# Mutating a minibinder against an OmpA family protein

The target was an OmpA family protein from Massilia.

Target sequence: MRHILSALSVCLACALPATVRAEPAKVQFATEVFFDSGSARLSADAVSILDQVLSKSSELEPELIMAIGHTDALLSDARAQTLSVQRAEAVKKYLADKGFERIRIYTEGKAKRLPVAENDTREGRARNNRVEVQLVGPRPGAAEQ

Starting binder sequence: SRARLERLRALFIQQFRKPSAENRAALAELIDPLTREALRAEMGDADGRFEEHLREIERAIAQ

Predicted complex (target, then binder):
């Protein structure tokens, strides 16, 4: 009786192509859009940035867009959560109205939990009143048929 | 189109699945230290948006 599990079985398992398992997707492009205190309205500047996001999405063909809303610290936790979601949803609505597939746009609100600047200055609060937008997809040249 | 939706589901889970410590660390490396600490404390699906989006994708696959 041969007890050697064939070296071919071990080599075949080791030789499984990485391309069959698909490499992890990565952030292809990231930007931010800013909001006036207490508002979820897209300004002209925000719209200009989102038009750039749409242009990048045509070039990069992302599989997923992430829109993560934030506020400054001037609101209650509950109001900050609601506003941050509303901001992310306003971004999603704009991108979807321009033809990006809705199911590929993830939205989340982080309220005031993730500041990027001081909340005790007007400039710091303006930096915190934002939506982070990330395009996520495969590495270049890994397109599937 | 089903294969494309299944890939989208796998990608979404990869990006946002309920983390082990390793997955939290990998996500936190993409953002500044103060945000990393906040994410460590608050990462998860407290408002249900990850699970809701995952279910949206799963419903699209079922069609």
């Amino acid at each position: 009786m041969r007890h050697i599990l064939s070296a071919l079985s071990v080599c075949l398992a080791c030789a499984l192509p990485a391309t069959v398992r698909a490499e992890p997707a990565k952030v292809q492009f990231a930007t931010e859009v800013f909001f006036d205190s207490g508002s979820a309205r897209l300004s002209a500047d925000a719209v200009s940035i989102l038009d750039q996001v749409l242009s990048k999405s045509s070039e990069l063909e992302p599989e997923l867009i992430m829109a993560i809303g934030h506020t400054d610290a001037l609101l209650s936790d509950a109001r900050a959560q609601t506003l941050s979601v509303q901001r992310a949803e306003a971004v999603k609505k704009y991108l979807a109205d321009k033809g990006f597939e809705r199911i590929r746009i993830y939205t989340e609100g982080k309220a005031k939990r993730l500041p990027v600047a001081e909340n005790d200055t007007r400039e710091g609060r303006a930096r915190n009143n934002r939506v982070e937008v990330q395009l996520v997809g495969p590495r270049p040249g890994a397109a599937e048929q | 189109s089903r294969a494309r939706l299944e890939r989208l589901r796998a990608l979404f889970i990869q990006q946002f699945r309920k983390p082990s410590a390793e997955n939290r660390a990998a996500l936190a490396e993409l953002i500044d230290p103060l945000t990393r600490e906040a994410l460590r404390a608050e990462m998860g699906d407290a408002d249900g948006r990850f699970e809701e989006h995952l279910r949206e994708i799963e419903r699209a696959i079922a069609q």

All structures and changes in binding described here were predicted by computation, not measured.

## 1. Candidate E42Y

Glu42, on the binder's second helix, only grazed target Lys110. On its mutation to tyrosine, predicted binding went down, and the starting sequence remained the working design. The candidate could not be placed reliably on the target. A bulky ring may have been hard to accommodate at this edge of the interface.

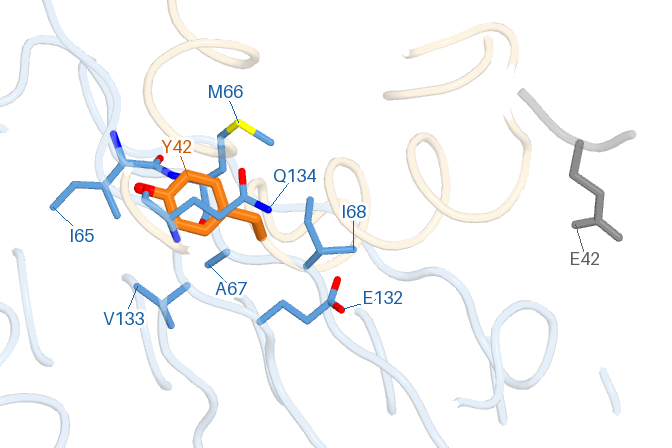
E42Y overlaid on the earlier pose near target Met66, Ile68 and Gln134, with the old side chain gray, the new one orange and target residues blue. Each close-up shows one of several predicted models, with close polar atoms joined by dashes; some don't hold up in repeat predictions, and the text doesn't count them.

## 2. Candidate R4E

Arg4, on the binder's first helix, lay close to another positive charge, target Arg104. The consequence of R4E for complex formation was a predicted loss. Reversing the charge might have been expected to relieve repulsion, but no dependable binding geometry emerged, and the contacts left the loss unexplained.

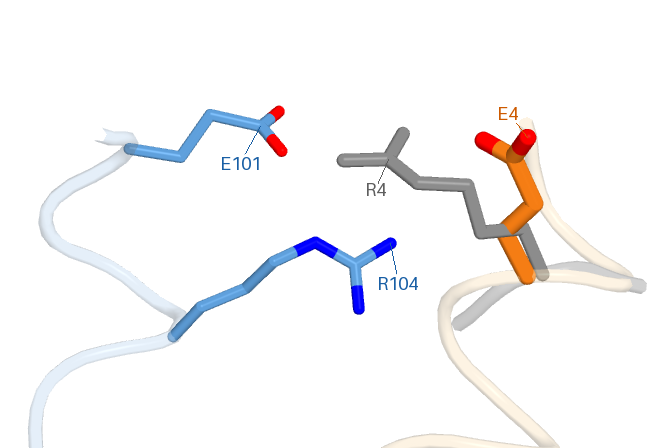
R4E with target Glu101 and Arg104.

## 3. Candidate E56Y

Glu56, late in the binder's second helix, made marginal contact with target Ile103. With E56Y in place, predicted binding fell sharply. The arrangement of the complex became uncertain, suggesting that a hydrophobic neighbor on the target was not enough to make this a site for an aromatic ring.

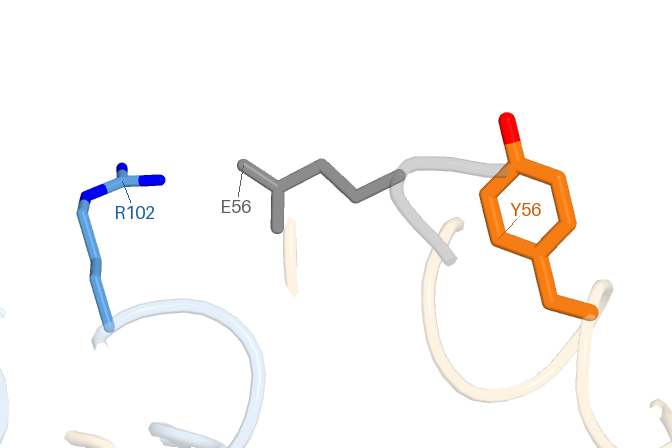
E56Y overlaid on the earlier pose, with target Arg102.

## 4. Candidate D47F

Asp47, on the binder's second helix, formed a hydrogen bond with target Gln81. After D47F, computed binding went down steeply, and no convincing complex was found. A phenylalanine side chain cannot replace a carboxylate as a hydrogen-bond acceptor, so loss of the polar pairing was a plausible cause, as was the added bulk.

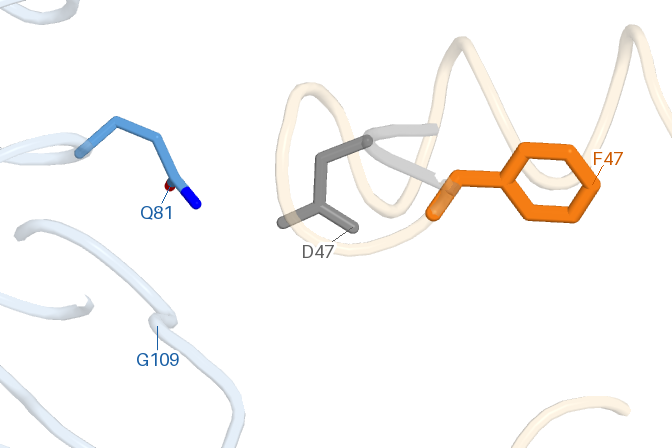
D47F with target Gln81 and Gly109.

## 5. Candidate E42A

This mutation cut binder Glu42, which brushed target Lys110, back to alanine. It made essentially no difference to predicted complex formation and was not kept. The binder shifted, and Ala42 made a backbone hydrogen bond with target Lys110. The acidic side chain apparently contributed little that this adjustment could not replace.

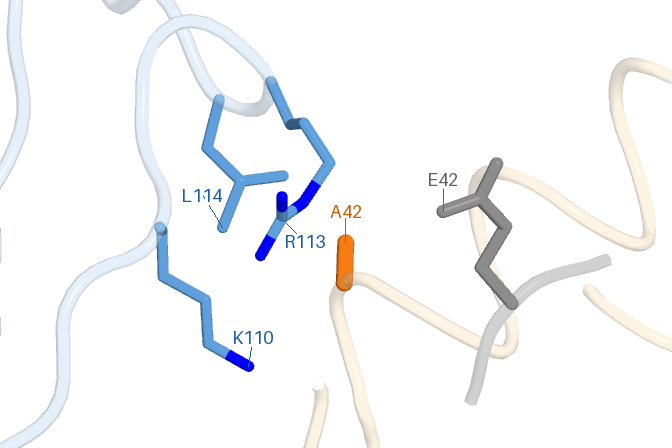
E42A with target Lys110, Arg113 and Leu114, the old binder overlaid on the new pose.

## 6. Candidate R4Y, Q14I, F16Y

Three residues of the binder's first helix changed together. Arg4 had been near target Arg104, Gln14 had skimmed target Pro24 and Ala25, and Phe16 had rested against target Met66 and Tyr106. With R4Y, Q14I and F16Y in place, predicted binding fell a long way. No reliable structure resulted, and the loss could not be assigned to any one mutation.

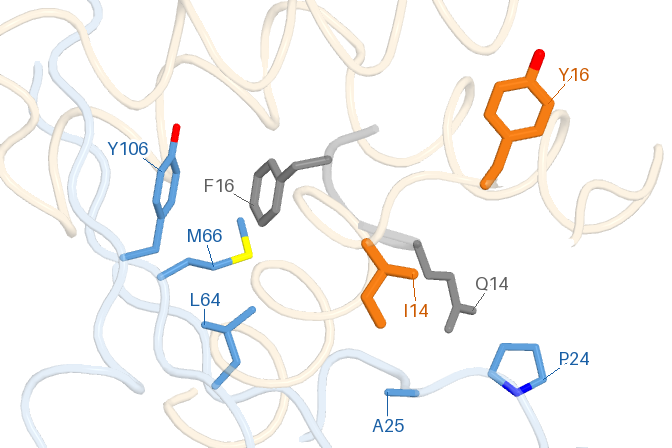
F16Y and Q14I overlaid on the earlier pose, with target Pro24, Ala25, Met66 and Tyr106.

## 7. Candidate L11V

Leu11, on the binder's first helix, lay against target Ala25 and Glu63. On its shortening to valine, predicted binding went up, and this candidate became the working design.

Val11 touched target Ala25 and Leu64, and the binder settled into a shifted position. Binder Arg7 gained a hydrogen bond to the backbone of target Glu23, binder Leu8 reached target Leu64, and binder Arg49 met target Glu108. The smaller side chain probably preserved nonpolar contact while letting other residues seat more closely.

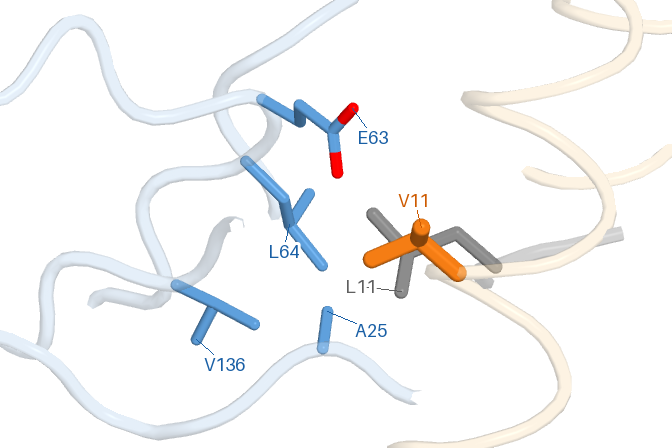
L11V with target Ala25, Glu63, Leu64 and Val136.

## 8. Candidate E6L

Glu6, on the binder's first helix, had no persistent contact with the target. The consequence of E6L for complex formation was a large predicted loss, with no well-defined placement of the binder. Direct contacts did not explain this, although an exposed leucine might have encouraged competing orientations.

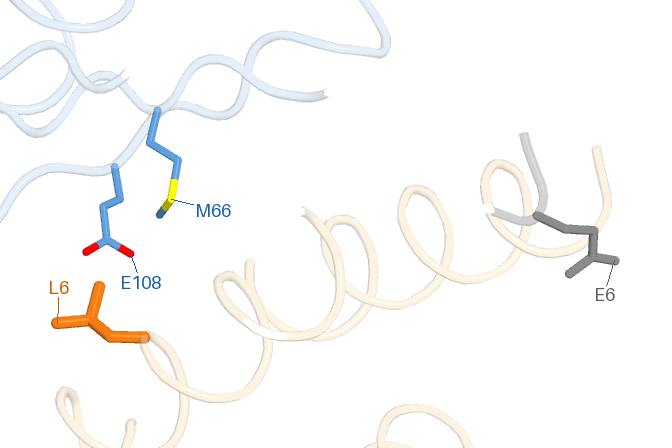
E6L overlaid on the earlier pose, with target Met66 and Glu108.

## 9. Candidate Q15E

Gln15, on the binder's first helix, leaned against target Met66. With Q15E in place, modelled binding fell steeply, and the complex lost its clear geometry. Glutamate is nearly the same size and shape as glutamine, which pointed to charge as the cause: removing water from a carboxylate is costly beside a nonpolar surface.

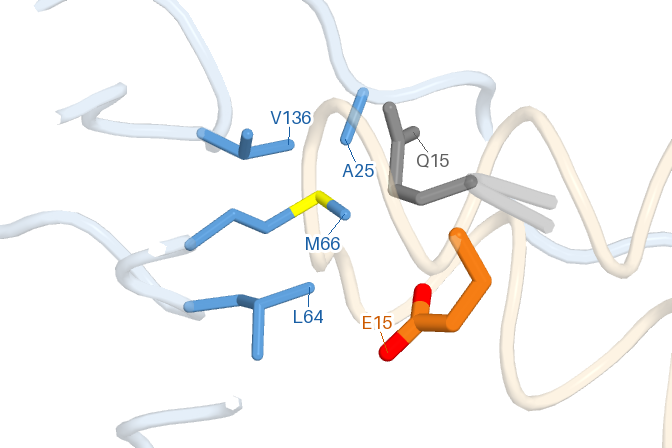
Q15E overlaid on the earlier pose, with target Ala25, Leu64, Met66 and Val136.

## 10. Candidate F50Y

Phe50, on the binder's second helix, made a backbone hydrogen bond with target Tyr106. When F50Y added a hydroxyl to its ring, predicted binding went up, and the mutation joined L11V in the working design.

Tyr50 kept the same backbone bond, while the binder shifted and its Gln14 came to rest on target Pro24. No new target partner appeared for the hydroxyl, so the benefit may have been indirect, arising from how the helices were positioned.

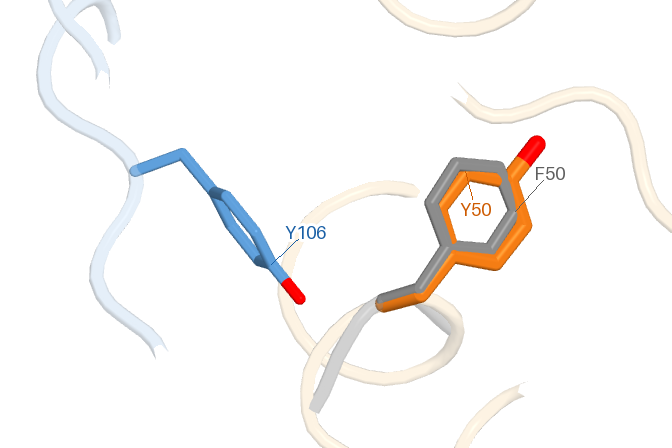
F50Y with target Tyr106.

## 11. Candidate Q15E in the Tyr50 background

In the updated working design, binder Gln15 contacted target Val136 as well as Met66. For complex formation, Q15E meant a large predicted loss, again without a trustworthy structure. The same result in two backgrounds strengthened the inference that this hydrophobic patch tolerated a neutral amide much better than a negative charge.

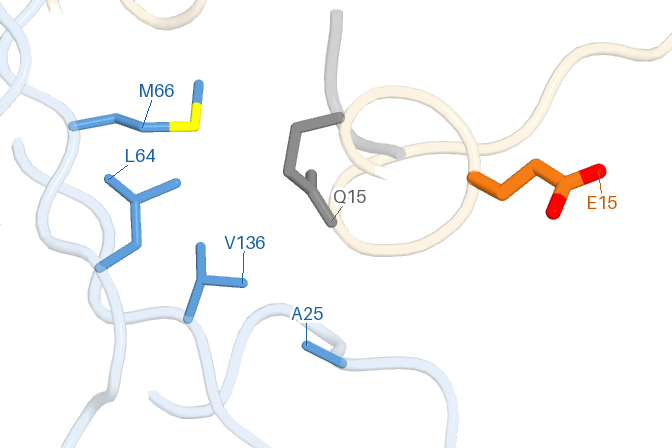
Q15E superimposed on the earlier pose, with target Leu64, Met66 and Val136.

## 12. Candidate R7L

Arg7, on the binder's first helix, lay along target Glu63, formed a salt bridge with it, and donated a hydrogen bond to the backbone of target Glu23. With R7L in place, predicted binding fell.

Leu7 still touched target Glu63 but could make neither polar interaction. Binder Arg4 took over the salt bridge, and binder Val11 also reached that glutamate. These adjustments apparently did not make up for an arginine that combined packing, charge pairing and hydrogen bonding.

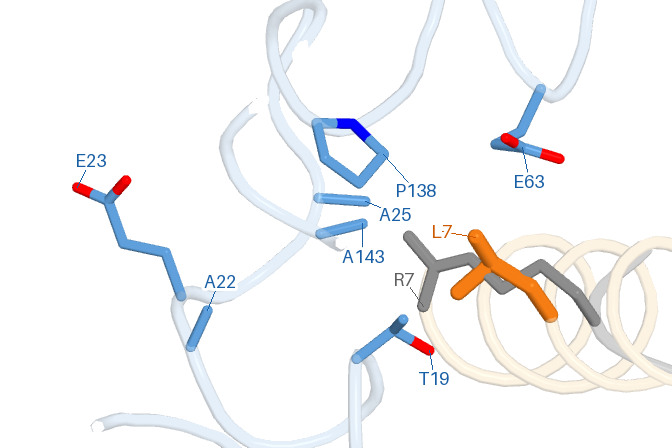
R7L with target Ala22, Glu23, Ala25 and Glu63.

## 13. Candidate Q15E, R49Y, I57M

Binder Gln15 had contacted target Met66 and Val136, and binder Ile57 had touched target Ile103. Arg49, on the binder's second helix, had lain across target Val85 and Tyr106, forming a salt bridge with target Glu89 and hydrogen bonds with the backbone and side chain of target Thr107.

After Q15E, R49Y and I57M, computed binding went down sharply, leaving no credible pose. Q15E alone had caused a large predicted loss, so the other mutations could not be judged, although tyrosine could not have preserved the salt bridge.

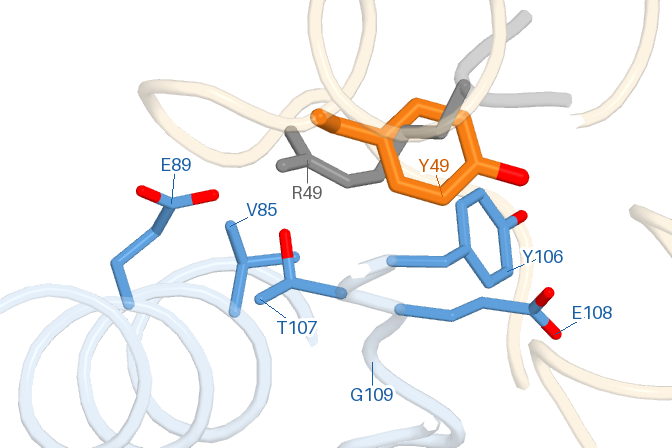
R49Y overlaid on the earlier pose, with target Val85, Glu89, Tyr106 and Thr107.

## 14. Candidate R7W, Q14Y, F16Y

On the binder's first helix, Arg7 had engaged target Glu23 and Glu63, and Phe16 had contacted target Met66 and Tyr106. Binder Gln14 had touched target Pro24 and hydrogen-bonded to the backbone of target Ala25. The joint consequence of R7W, Q14Y and F16Y was a large predicted loss in complex formation, with the binder's position unresolved. Lost polar bonds and crowding by larger side chains were both plausible causes, but could not be separated.

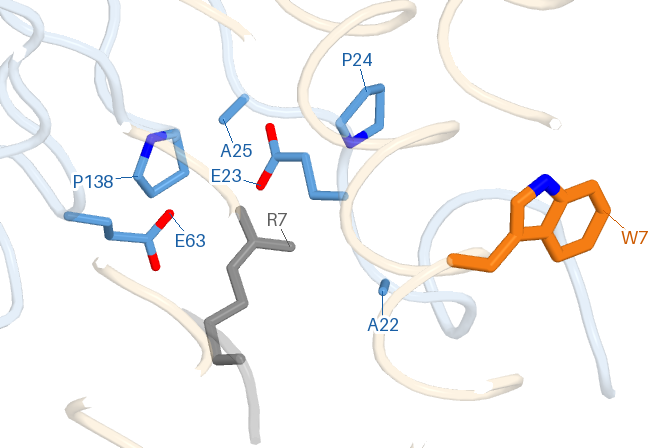
R7W overlaid on the earlier pose, with target Glu23, Pro24, Ala25 and Glu63.

## 15. Candidate N23D

Asn23, toward the end of the binder's first helix, had no lasting partner on the target. With N23D in place, predicted binding fell greatly. Asp23 likewise made no stable contact, while the binder moved and its Val11 picked up target Glu63. These contacts did not account for so large a loss.

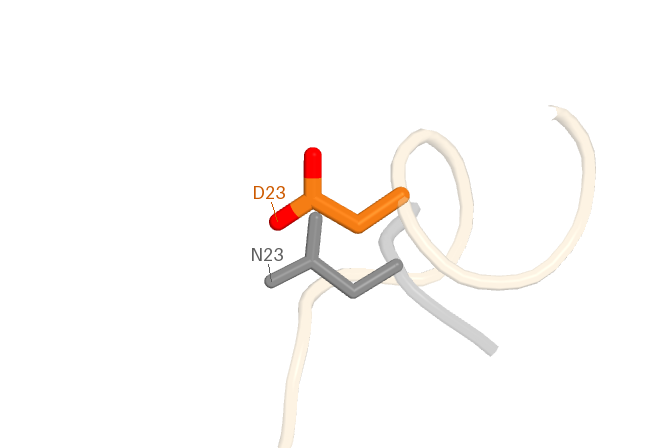
N23D with the old binder overlaid on the new pose and no target residue near enough to draw.

## 16. Candidate P19M, L30A, E42Q

Neither Pro19, in the binder's first helix, nor Leu30, in its loop, had consistently touched the target. Binder Glu42 had only skimmed target Lys110 and Leu114. After P19M, L30A and E42Q, predicted binding went up greatly, and all three entered the working design.

In a shifted pose, Met19 lay against target Met66, while Ala30 still had no regular partner. Gln42 rested on target Lys110 and hydrogen-bonded to target Arg113. That arginine also gained a hydrogen bond with binder Asn23 and contact with binder Leu39, and binder Val11 met target Glu63. In exchange, binder Phe16 left target Met66 and Tyr106, and binder Arg7 lost its bond to the backbone of target Glu23.

Nonpolar contact between the methionines and the new network around target Arg113 probably outweighed those losses. Removing a proline may also have let the helix adjust, but no mutation could be credited individually.

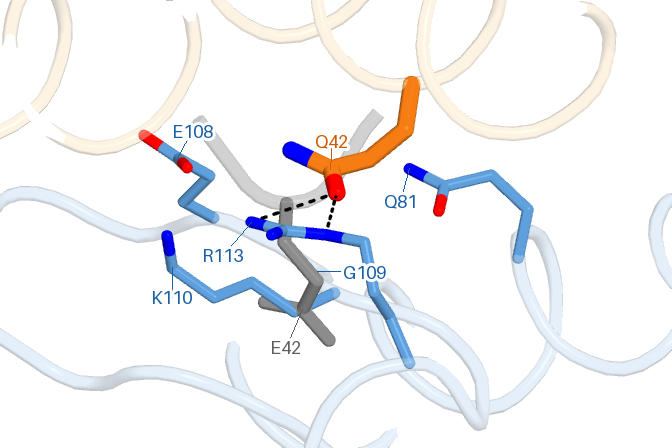
E42Q with target Glu108, Lys110 and Arg113, the old binder overlaid on the new pose.

## 17. Candidate Y50F

Binder Tyr50 now made only glancing contact with target Tyr106. Removing its hydroxyl through Y50F brought a large predicted loss in complex formation, and the binder could no longer be placed with confidence. This agreed with the earlier preference for tyrosine. So light a contact could hardly explain the effect, and the hydroxyl may instead have supported the binder's own shape.

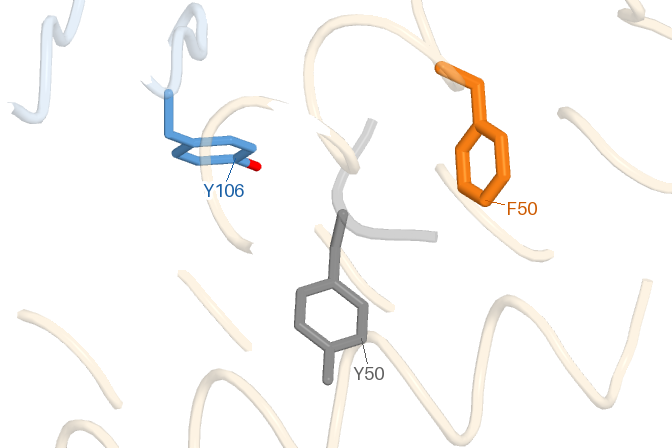
Y50F overlaid on the earlier pose, with target Tyr106.

## 18. Candidate R17Q

Arg17, on the binder's first helix, made no sustained contact with the target. With R17Q in place, predicted binding stayed about level, and the working design was left unchanged. Gln17 found no steady partner either, suggesting that the positive charge here mattered little to recognition.

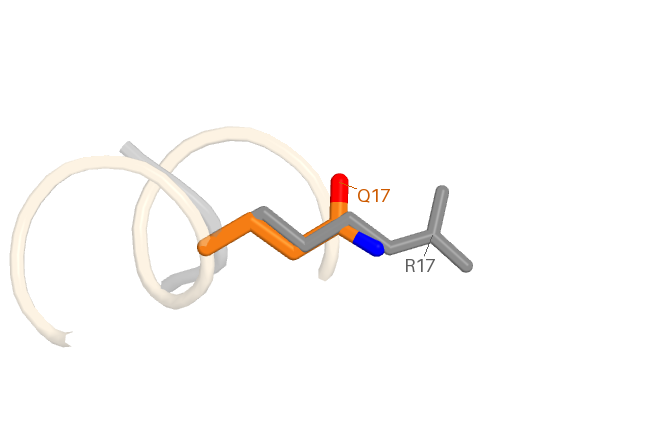
R17Q, with no target residue near enough to draw.

## 19. Candidate R17Q, N23D, H53N

Binder Arg17 had no regular target partner, whereas binder Asn23 now hydrogen-bonded to target Arg113. His53, on the binder's second helix, sat against target Ile103 and Tyr106 and hydrogen-bonded to the backbone of that isoleucine. After R17Q, N23D and H53N, predicted binding went down steeply, and no dependable complex emerged.

R17Q alone had been neutral, which cast suspicion on the other two. N23D had been harmful in an earlier background, and H53N removed a well-packed ring, so either or both could have been responsible.

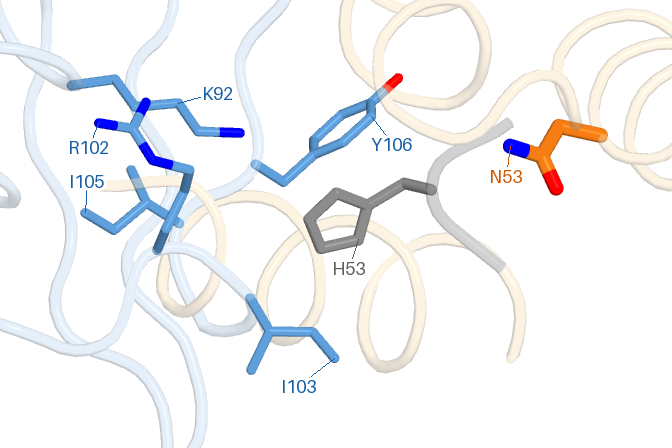
H53N overlaid on the earlier pose, with target Ile103, Ile105 and Tyr106.

## The final design and the target's preferences

The best design overall was candidate 16, which carried L11V, P19M, L30A, E42Q and F50Y. It had a confidently modelled interface and was predicted to bind far better than the starting binder.

Final binder sequence: SRARLERLRAVFIQQFRKMSAENRAALAEAIDPLTREALRAQMGDADGRYEEHLREIERAIAQ

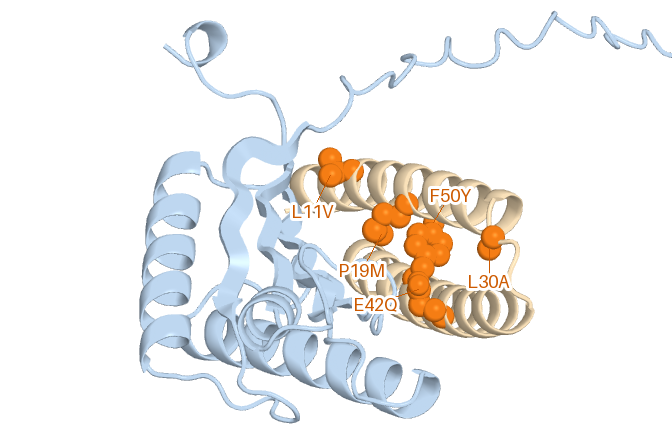
The whole final complex, with the target pale blue, the binder pale orange and the side chains that differ from the start as orange spheres.

On the binder's first helix, the predictions favored a largely nonpolar face. Leu8, a compact Val11, Phe12, an uncharged Gln15 and Met19 together covered target Ala25, Leu64, Met66, Ile103, Tyr106 and Val136. Polar binder residues bordered this face, with Arg7 pairing with target Glu63, Gln14 bonding to the backbone of target Ala25, and Asn23 to target Arg113.

On the binder's second helix, the favored design used Arg49 to engage target Glu89, Tyr106 and Thr107, and gathered His53, Glu56 and Ile57 around target Ile103. Binder Leu39 and Gln42 met target Arg113, and binder Asp45 bonded to target Gln81, as binder Asp47 had at the start. Most of these roles were inferred from modelled contacts, whereas the preference for tyrosine over phenylalanine at binder position 50 held when tested in both directions.

The predictions disfavored acidic side chains at binder positions 4, 15 and 23, leucine at positions 6 and 7, and the aromatic rings tried at positions 42, 47 and 56. Overall, they favored close-fitting nonpolar side chains ringed by hydrogen bonds, with arginines facing target Glu63 and Glu89.